Edits to a minibinder against Clostridium botulinum PyrR

The target is the bifunctional protein PyrR from Clostridium botulinum.

Target sequence: MELKSTLLDDKAIKRTLIRISHEIIERNKGIEDIVLIGIKRRGYPLAQRIAEHIEGIEGSKVDVGYVDITLYRDDLTIVEKDPTVKSIDIETTIKDKKVILVDDVLYTCRTVRAAIDAVMDLDRPEGIQLAVLIDRGHKELPIRADYVGKNIPTSKNEVIKVMLNEIDGEDSVKIYDSIN

Starting minibinder sequence: HDDDDAEDARRGGPFIRVRVQGFDVPFFPDGVSFDPERVRRRLRAMPPDEARRILRFVERIGRRFLERVRQQ

This is the structural model for those sequences.
């Protein structure tokens, strides 16, 4: 892969997440009954950072959980590759809550669909919203994010890499050309 | 992120953990490991309809996990 550019550095990611935090507060007219649910791996630390920013703005804590979705089947049989829940950690009740799913990159929407299914299967929230750091296009489902950090139209030969300090030891968003 | 999920699936074999509203049920390839007393206490501390819903959710995830393990 060949690096094409750095889309966001660490300061830009921070400013973007603060903006998304304010948008969440504004659209929901406060933070009462909000639950953030990160889609692992990188949606979870993003959700935690957003919760921290919201706490700094509003003075109250926001509950954060996660769901881990498996997208890969390691077999040779021809089976439809549907994402399934691998792990889930949601300690607060979600009934009648405003659930905000958080992910790093919105691509085909298949992971988000599985996360929506898991939430709805657990209980009935008031609604489900979606926040992503990057929307790269190429949706395969009629799902869009309510909060977008940056819209980056891509070709299918391009790869977006989100790096977060909690997992990768650095904060950046870079776009690569696969060149193959 | 789709690519990250694929890497996680390859890394250590199937392990699923369901932790919702005080229920903590880890699933391993050779079975499930949980503390029955903790589960019972939690069930008593919530409305019966809610407890039933959570238990069905945990069971569905566990069943899907076992099906995936068998297919591998």
């Amino acid at each position: 892969m060949e690096l094409k550019s750095t889309l966001l550095d660490d300061k830009a990611i921070k400013r973007t997440l603060i903006r998304i935090s304010h948008e969440i507060i504004e659209r929901n007219k406060g933070i009462e009954d909000i639950v953030l649910i990160g889609i692992k791996r990188r949606g979870y630390p993003l959700a935690q950072r957003i919760a921290e920013h919201i706490e700094g703005i509003e003075g109250s804590k926001v509950d954060v959980g996660y769901v881990d979705i498996t997208l890969y089947r390691d077999d040779l049989t021809i089976v439809e590759k549907d994402p399934t829940v691998k792990s889930i950690d949601i300690e607060t009740t979600i009934k009648d809550k405003k659930v905000i799913l958080v992910d790093d990159v919105l691509y085909t929407c298949r992971t988000v669909r599985a996360a929506i299914d898991a939430v709805m299967d657990l209980d009935r929230p008031e609604g489900i919203q979606l926040a992503v750091l990057i929307d790269r296009g190429h949706k395969e489902l009629p799902i869009r994010a309510d909060y977008v950090g940056k819209n980056i139209p891509t070709s299918k030969n391009e790869v977006i890499k989100v790096m977060l300090n909690e997992i990768d030891g650095e904060d950046s968003v870079k776009i690569y050309d696969s060149i193959n | 992120h789709d690519d990250d999920d694929a890497e996680d699936a390859r890394r250590g074999g199937p392990f699923i953990r369901v932790r919702v509203q005080g229920f903590d049920v880890p699933f391993f390839p050779d079975g499930v490991s949980f503390d029955p007393e903790r589960v019972r206490r939690r069930l008593r501390a919530m409305p019966p309809d809610e407890a039933r819903r959570i238990l069905r959710f945990v069971e569905r995830i566990g069943r899907r996990f076992l099906e995936r393990v068998r297919q591998q």

All structures and binding changes here are computed predictions, not measurements.

Round 1 makes D8W/F57E, in the binder's first and third helices. The starting design has no reliable placement on the target, so neither old residue has contacts to describe. The result is a predicted loss. The variant cannot be placed reliably either, and the effects of the two edits cannot be separated. The starting design remains the baseline.

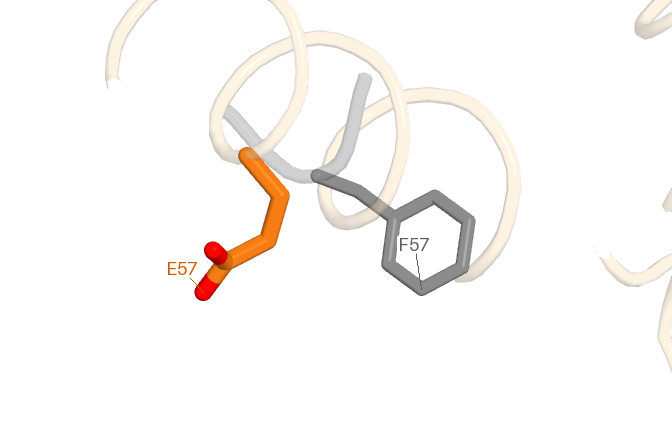
F57E with the old binder laid onto the new pose, the old side chain gray and the new one orange; target residues, blue in close-ups, are too distant to be drawn here. Only one of the repeated predictions is pictured each time, with dashes for its possible hydrogen bonds; the text goes by what most predictions agree on, which may be fewer bonds.

Round 2 makes R17L/G22Y, in the binder's first strand and a nearby loop, again with no dependable contacts for the old residues. The modelled interaction gets weaker. The binder's position stays uncertain, leaving no structural explanation, and both edits are dropped.

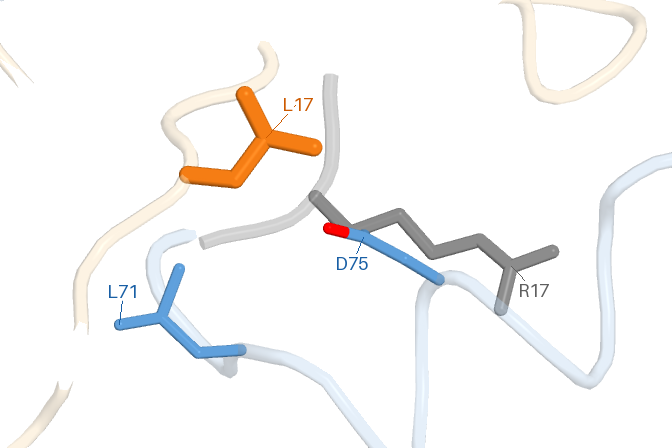
R17L with target L71 and D75, the old binder laid onto the new pose.

Round 3 makes P26R in the binder's second strand, where the proline has no assignable target partner. The edit is predicted to stabilize the complex. The binder now takes a defined position, although R26 itself makes no consistent contact with the target. The benefit is probably indirect: proline lacks a backbone NH and often disrupts strands, so replacing it may help the binder's sheet form. P26R enters the baseline.

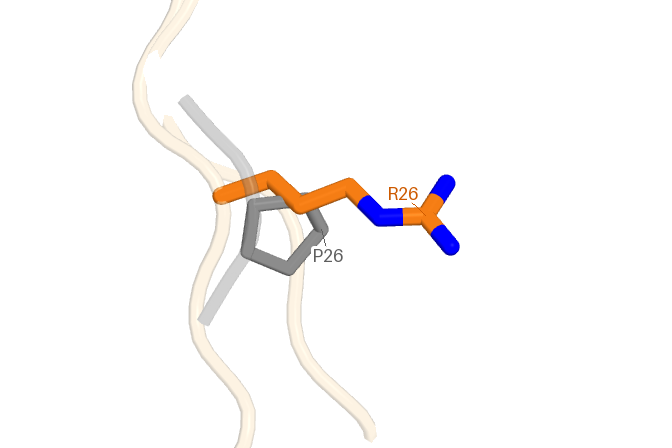
P26R, with no target residue near enough to be drawn.

Round 4 makes F57R in the binder's third helix. In the baseline, F57 rests against target I88, D121 and L122, spanning a strand and a helix. A large predicted loss follows, and the binder no longer has a reliable placement. Arginine could in principle pair with D121, but its charged tip probably suits the nonpolar I88 and L122 much less than a phenyl ring does. F57 stays.

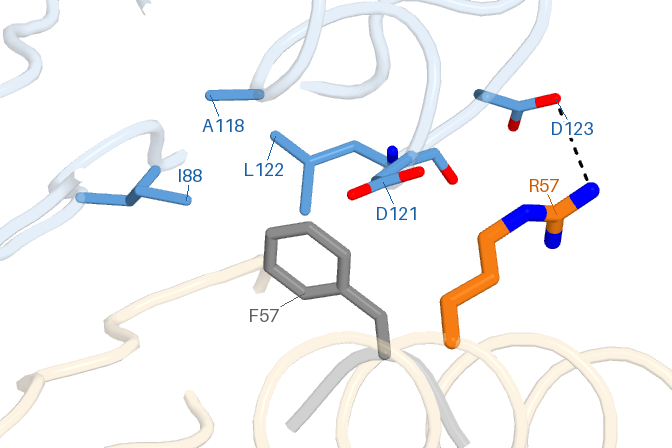
F57R with target I88, A118, D121, L122 and D123.

Round 5 makes F57W, exchanging the ring that lies against target I88, D121 and L122 for a larger one. The modelled interaction gets much weaker. No dependable binding position remains, so being aromatic is not enough at this site. The indole may be too bulky or differently shaped for the space that phenylalanine fills. The baseline is unchanged.

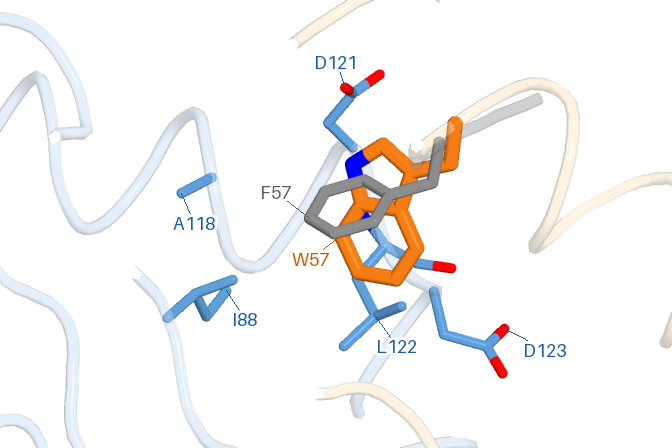
F57W laid onto the earlier design's pose, with target I88, A118, D121, L122 and D123.

Round 6 makes D4P in the loop near the binder's N terminus, where the aspartate has no lasting target contact. Predicted binding is about the same. P4 only grazes target Y66, which suggests that the edit neither removes nor adds much at the interface. It is not carried forward.

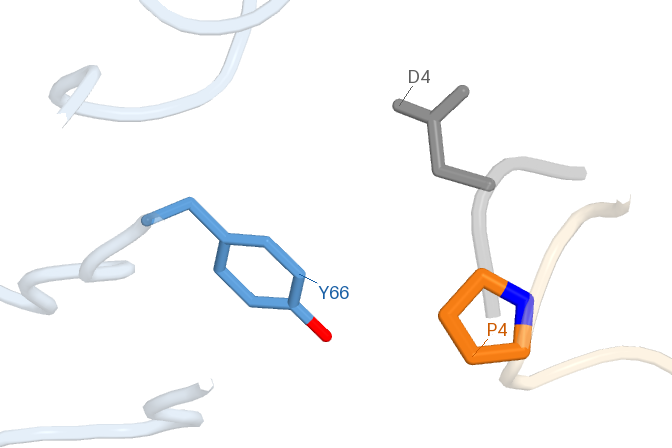
D4P with target Y66, the old binder laid onto the new pose.

Round 7 makes F57N, putting a small polar amide where the binder's ring meets target I88, D121 and L122. This is predicted to destabilize the complex. N57 touches L122 and hydrogen bonds to its backbone, and the binder shifts. Binder R17 gains a backbone hydrogen bond with target K86, while binder Q21 and I61 reach target T92 and D121, respectively. However, binder V18 and V20 leave target I88, and binder R19 stops packing against target E91. The new contacts apparently do not repay the lost nonpolar cover over I88. The baseline keeps F57.

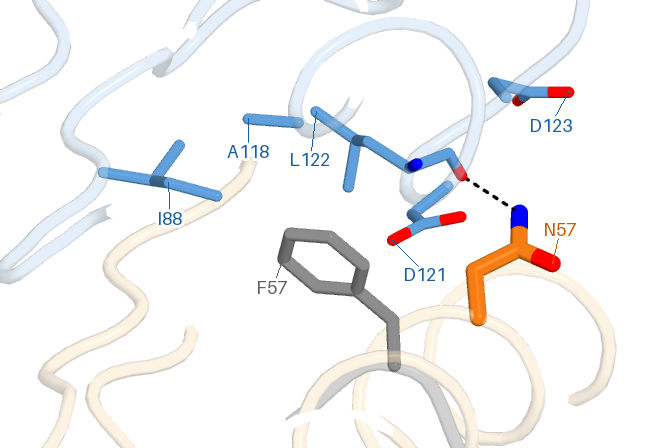
F57N with target I88, A118, D121, L122 and D123.

Round 8 makes V20A in the binder's first strand, where the valine sits against target I88 and L122. The outcome is a predicted loss. A20 only brushes target I90, E91 and L122, and the binder moves. Valine shares a hydrophobic patch with binder F57, and a lone methyl group is probably too small to fill its part of that space. V20 is retained.

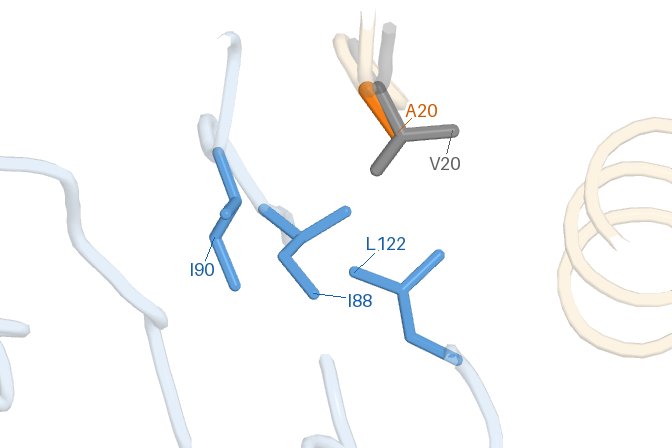
V20A with target I88, I90 and L122.

Round 9 makes I16L, earlier in the same binder strand, where the isoleucine leans on target K86. The modelled interaction gets stronger. L16 keeps that contact and also reaches target V85. Leucine is the same size as isoleucine but branches farther from the backbone, which may bring its methyl groups closer to the nonpolar valine. I16L joins P26R in the baseline.

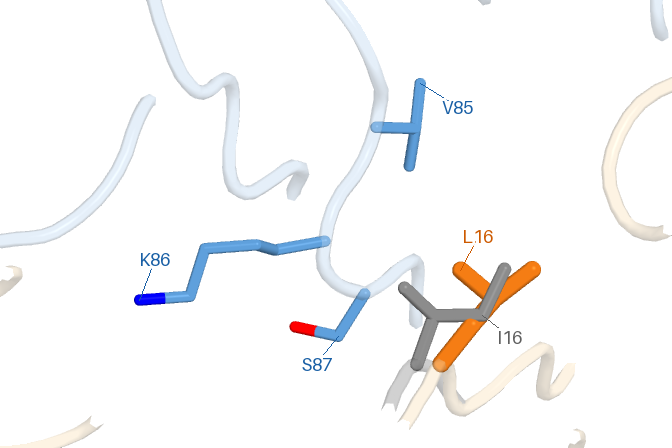
I16L with target V85, K86 and S87.

Round 10 makes F57L, offering target I88, D121 and L122 an aliphatic side chain in place of the ring they touch. The predicted loss is large, and the binder cannot be placed with confidence. Hydrophobic character alone seems insufficient, and the reach and flat face of phenylalanine probably matter. The contacts do not explain why leucine fares worse than asparagine. The edit is dropped.

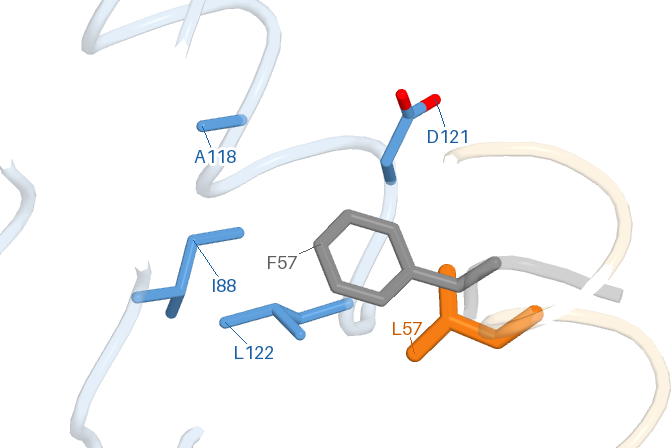
F57L with target I88, A118, D121 and L122.

Round 11 makes V18I/Q21V. Binder V18, in the first strand, contacts target I88. Binder Q21, in the following loop, forms a backbone hydrogen bond with target I90 and lies against target T93. Together the edits are predicted to destabilize the complex. I18 still meets I88 and V21 keeps the backbone bond, but the T93 contact disappears. Valine may be too short to reach it, though this pair alone cannot assign the loss. Neither edit is kept.

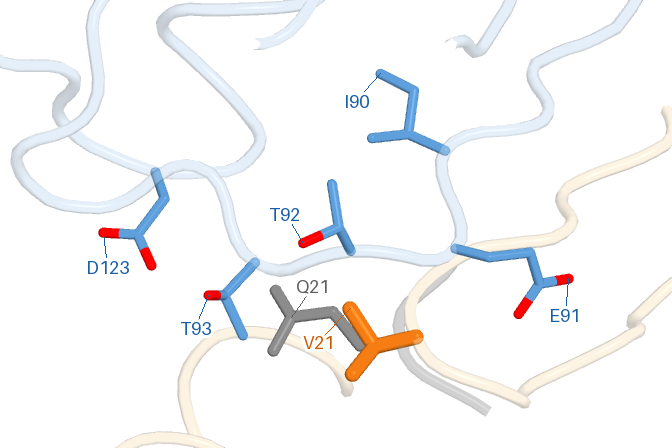
Q21V with target I90, E91, T92, T93 and D123.

Round 12 makes V18I alone, adding a carbon to the binder side chain that rests on target I88. The modelled interaction is essentially unchanged. I18 touches I88 only lightly, so the extra bulk appears to offer nothing. This points to Q21V, by itself or in combination, as the likely source of the loss in round 11. The baseline keeps V18.

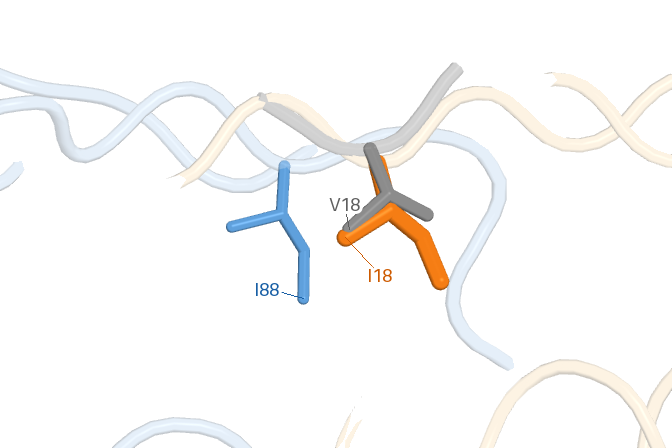
V18I with target I88.

Round 13 makes D4Y/F57V. In the current baseline, binder D4 lies against target R41 and forms a salt bridge with it, while F57 covers target I88, D121 and L122. The pair gives a predicted loss. Y4 has no persistent partner, and V57 reaches only L122. The binder shifts, its V18 and V20 leave target I88, and its I61 moves from target V85 to I88. The resemblance to F57N suggests that a small residue at 57 unsettles the neighbouring packing, but the missing salt bridge may also contribute. Both edits are discarded.

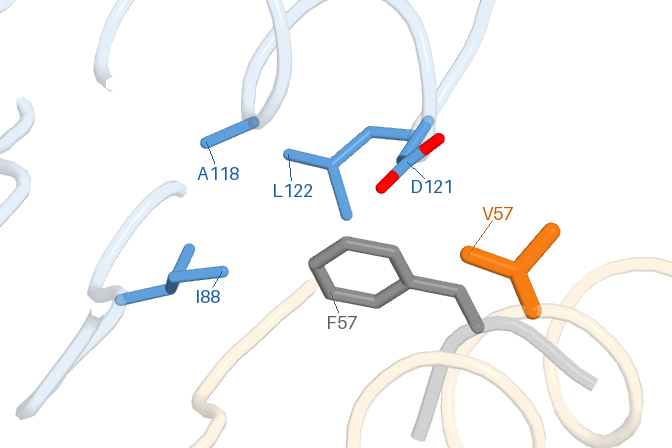
F57V with target I88, A118, D121 and L122.

Round 14 makes Q21M/R53S. Binder Q21 has its backbone bond to target I90 and its contact with T93, and binder R53, in the third helix, packs against target D123 in a salt bridge. The edits are predicted to destabilize the complex greatly. M21 preserves the glutamine's contacts and adds target T92, whereas S53 loses D123 and barely reaches target L122. Removal of the charge pair is a plausible cause, although neither edit is tested alone. The baseline stands.

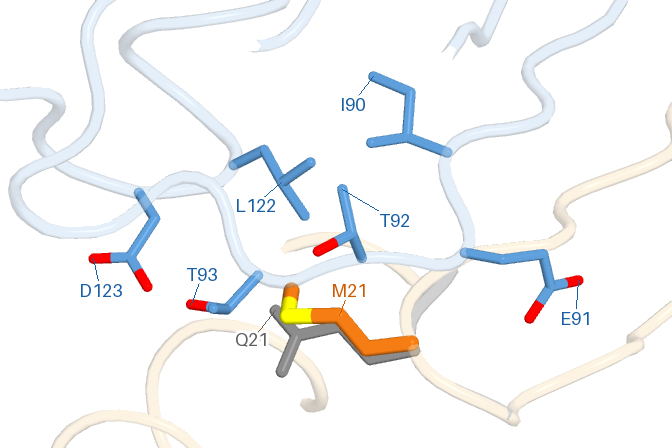
Q21M with target I90, E91, T92, T93, L122 and D123.

Round 15 makes R68A near the end of the binder's third helix, where the arginine lies against target Y72 and T84. There is no clear predicted gain or loss. A68 just skims the same residues, so the long side chain's packing probably contributes little here. R68 remains in the baseline.

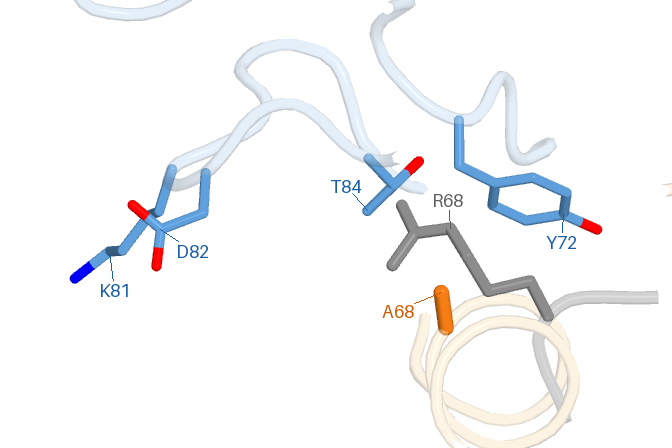
R68A with target Y72, K81, D82 and T84.

Round 16 makes V20K/F57K. Both old binder residues contact target I88 and L122, and F57 also touches target D121. The modelled interaction becomes far weaker, with no trustworthy placement left. Burying charged amines against this nonpolar patch is likely to be costly, in keeping with F57R, though each lysine's share is unknown. Neither is carried forward.

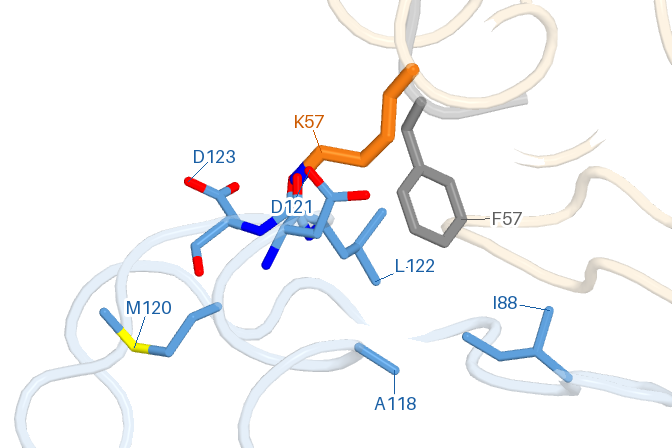
F57K laid onto the earlier design's pose, with target I88, A118, M120, D121, L122 and D123.

Round 17 makes F23V/E50Q. Binder F23, in the second strand, has no regular target contact, and binder E50, in the third helix, sits near the likewise negative target D123. The result is a predicted gain. V23 also stays off the target, while Q50 hydrogen bonds to D123. Binder Q21 now also meets target T92, and binder R53 meets target L122. Trading charge repulsion for a hydrogen bond is a reasonable explanation, but an indirect effect of F23V cannot be excluded. Both edits enter the baseline.

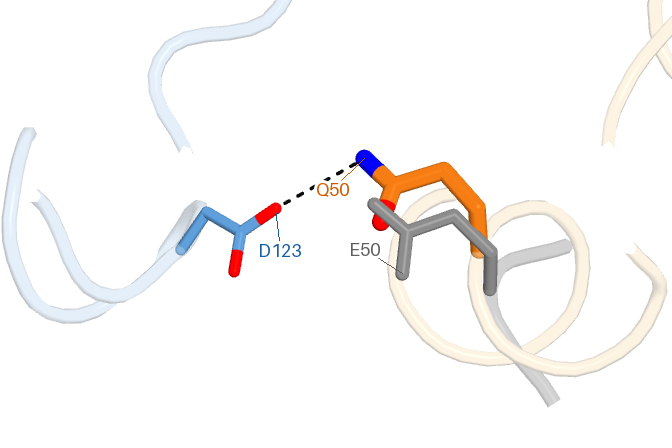
E50Q with target D123.

Round 18 makes D5P/R17K. Binder D5, in the first helix, has no stable target partner, and binder R17 pairs through its backbone with target K86 and I88. The combination is predicted to stabilize the complex. The binder shifts, yet P5 gains no lasting contact and K17 keeps the same backbone bonds, so the contacts do not explain the gain or single out either edit. Both are carried forward.

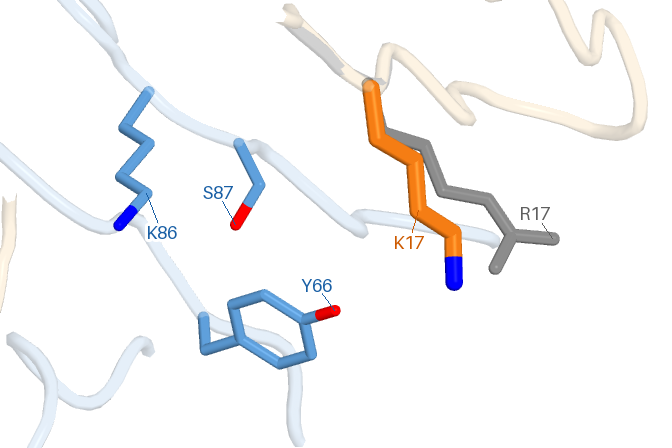
R17K with target Y66, K86 and S87.

The best design overall is the round 18 variant, carrying D5P/I16L/R17K/F23V/P26R/E50Q. It shows a large predicted gain over the start and has a confidently modelled interface.

Final sequence: HDDDPAEDARRGGPFLKVRVQGVDVRFFPDGVSFDPERVRRRLRAMPPDQARRILRFVERIGRRFLERVRQQ

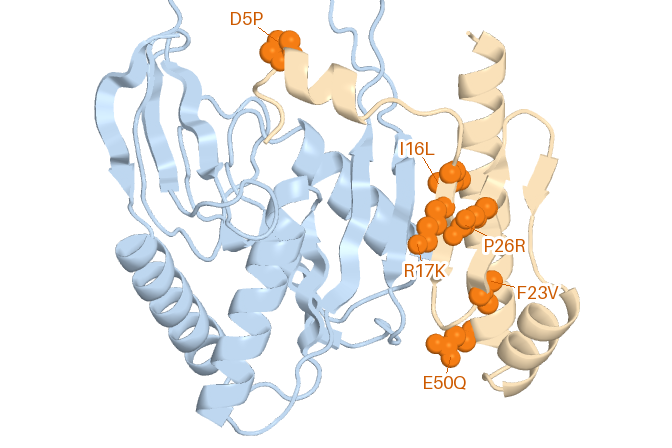
The whole final complex, with the target pale blue, the binder pale orange and the side chains that differ from the start as orange spheres.

Against this target, the predictions favor a binder strand paired with the target's strand, with a helix packed alongside. Binder K17, R19 and Q21 make backbone hydrogen bonds along target K86, I88 and I90, flanked by bonds from binder G12 to target K86 and binder G22 to target E91. In the binder's second strand, arginine is preferred to proline at 26, probably for the sake of the fold.

The favored nonpolar side chains are closely fitted to target V85, I88 and L122. Binder position 57 calls for phenylalanine, since every variant replacing it shows a predicted loss. Leucine is preferred to isoleucine at 16 and valine to alanine at 20, while 18 accepts valine or isoleucine. Binder I61 adds packing against target V85, and glutamine at 21 has the length to reach target T92 and T93.

Around this core, the predictions favor positive or neutral polar side chains facing the target's acidic residues. Binder R53 forms a salt bridge with target D123, and the best design has glutamine in place of glutamate nearby at 50. Binder R19 pairs with target D89 and E91, and binder R60 and R64 with target D121, though no round tests those arginines. Position 68 tolerates alanine. The predictions argue against charge in the hydrophobic patch and against shrinking V20 or reshaping F57. Less certainly, because the evidence comes from paired edits, they also argue against short side chains at 21 or 53 and an acidic residue beside target D123.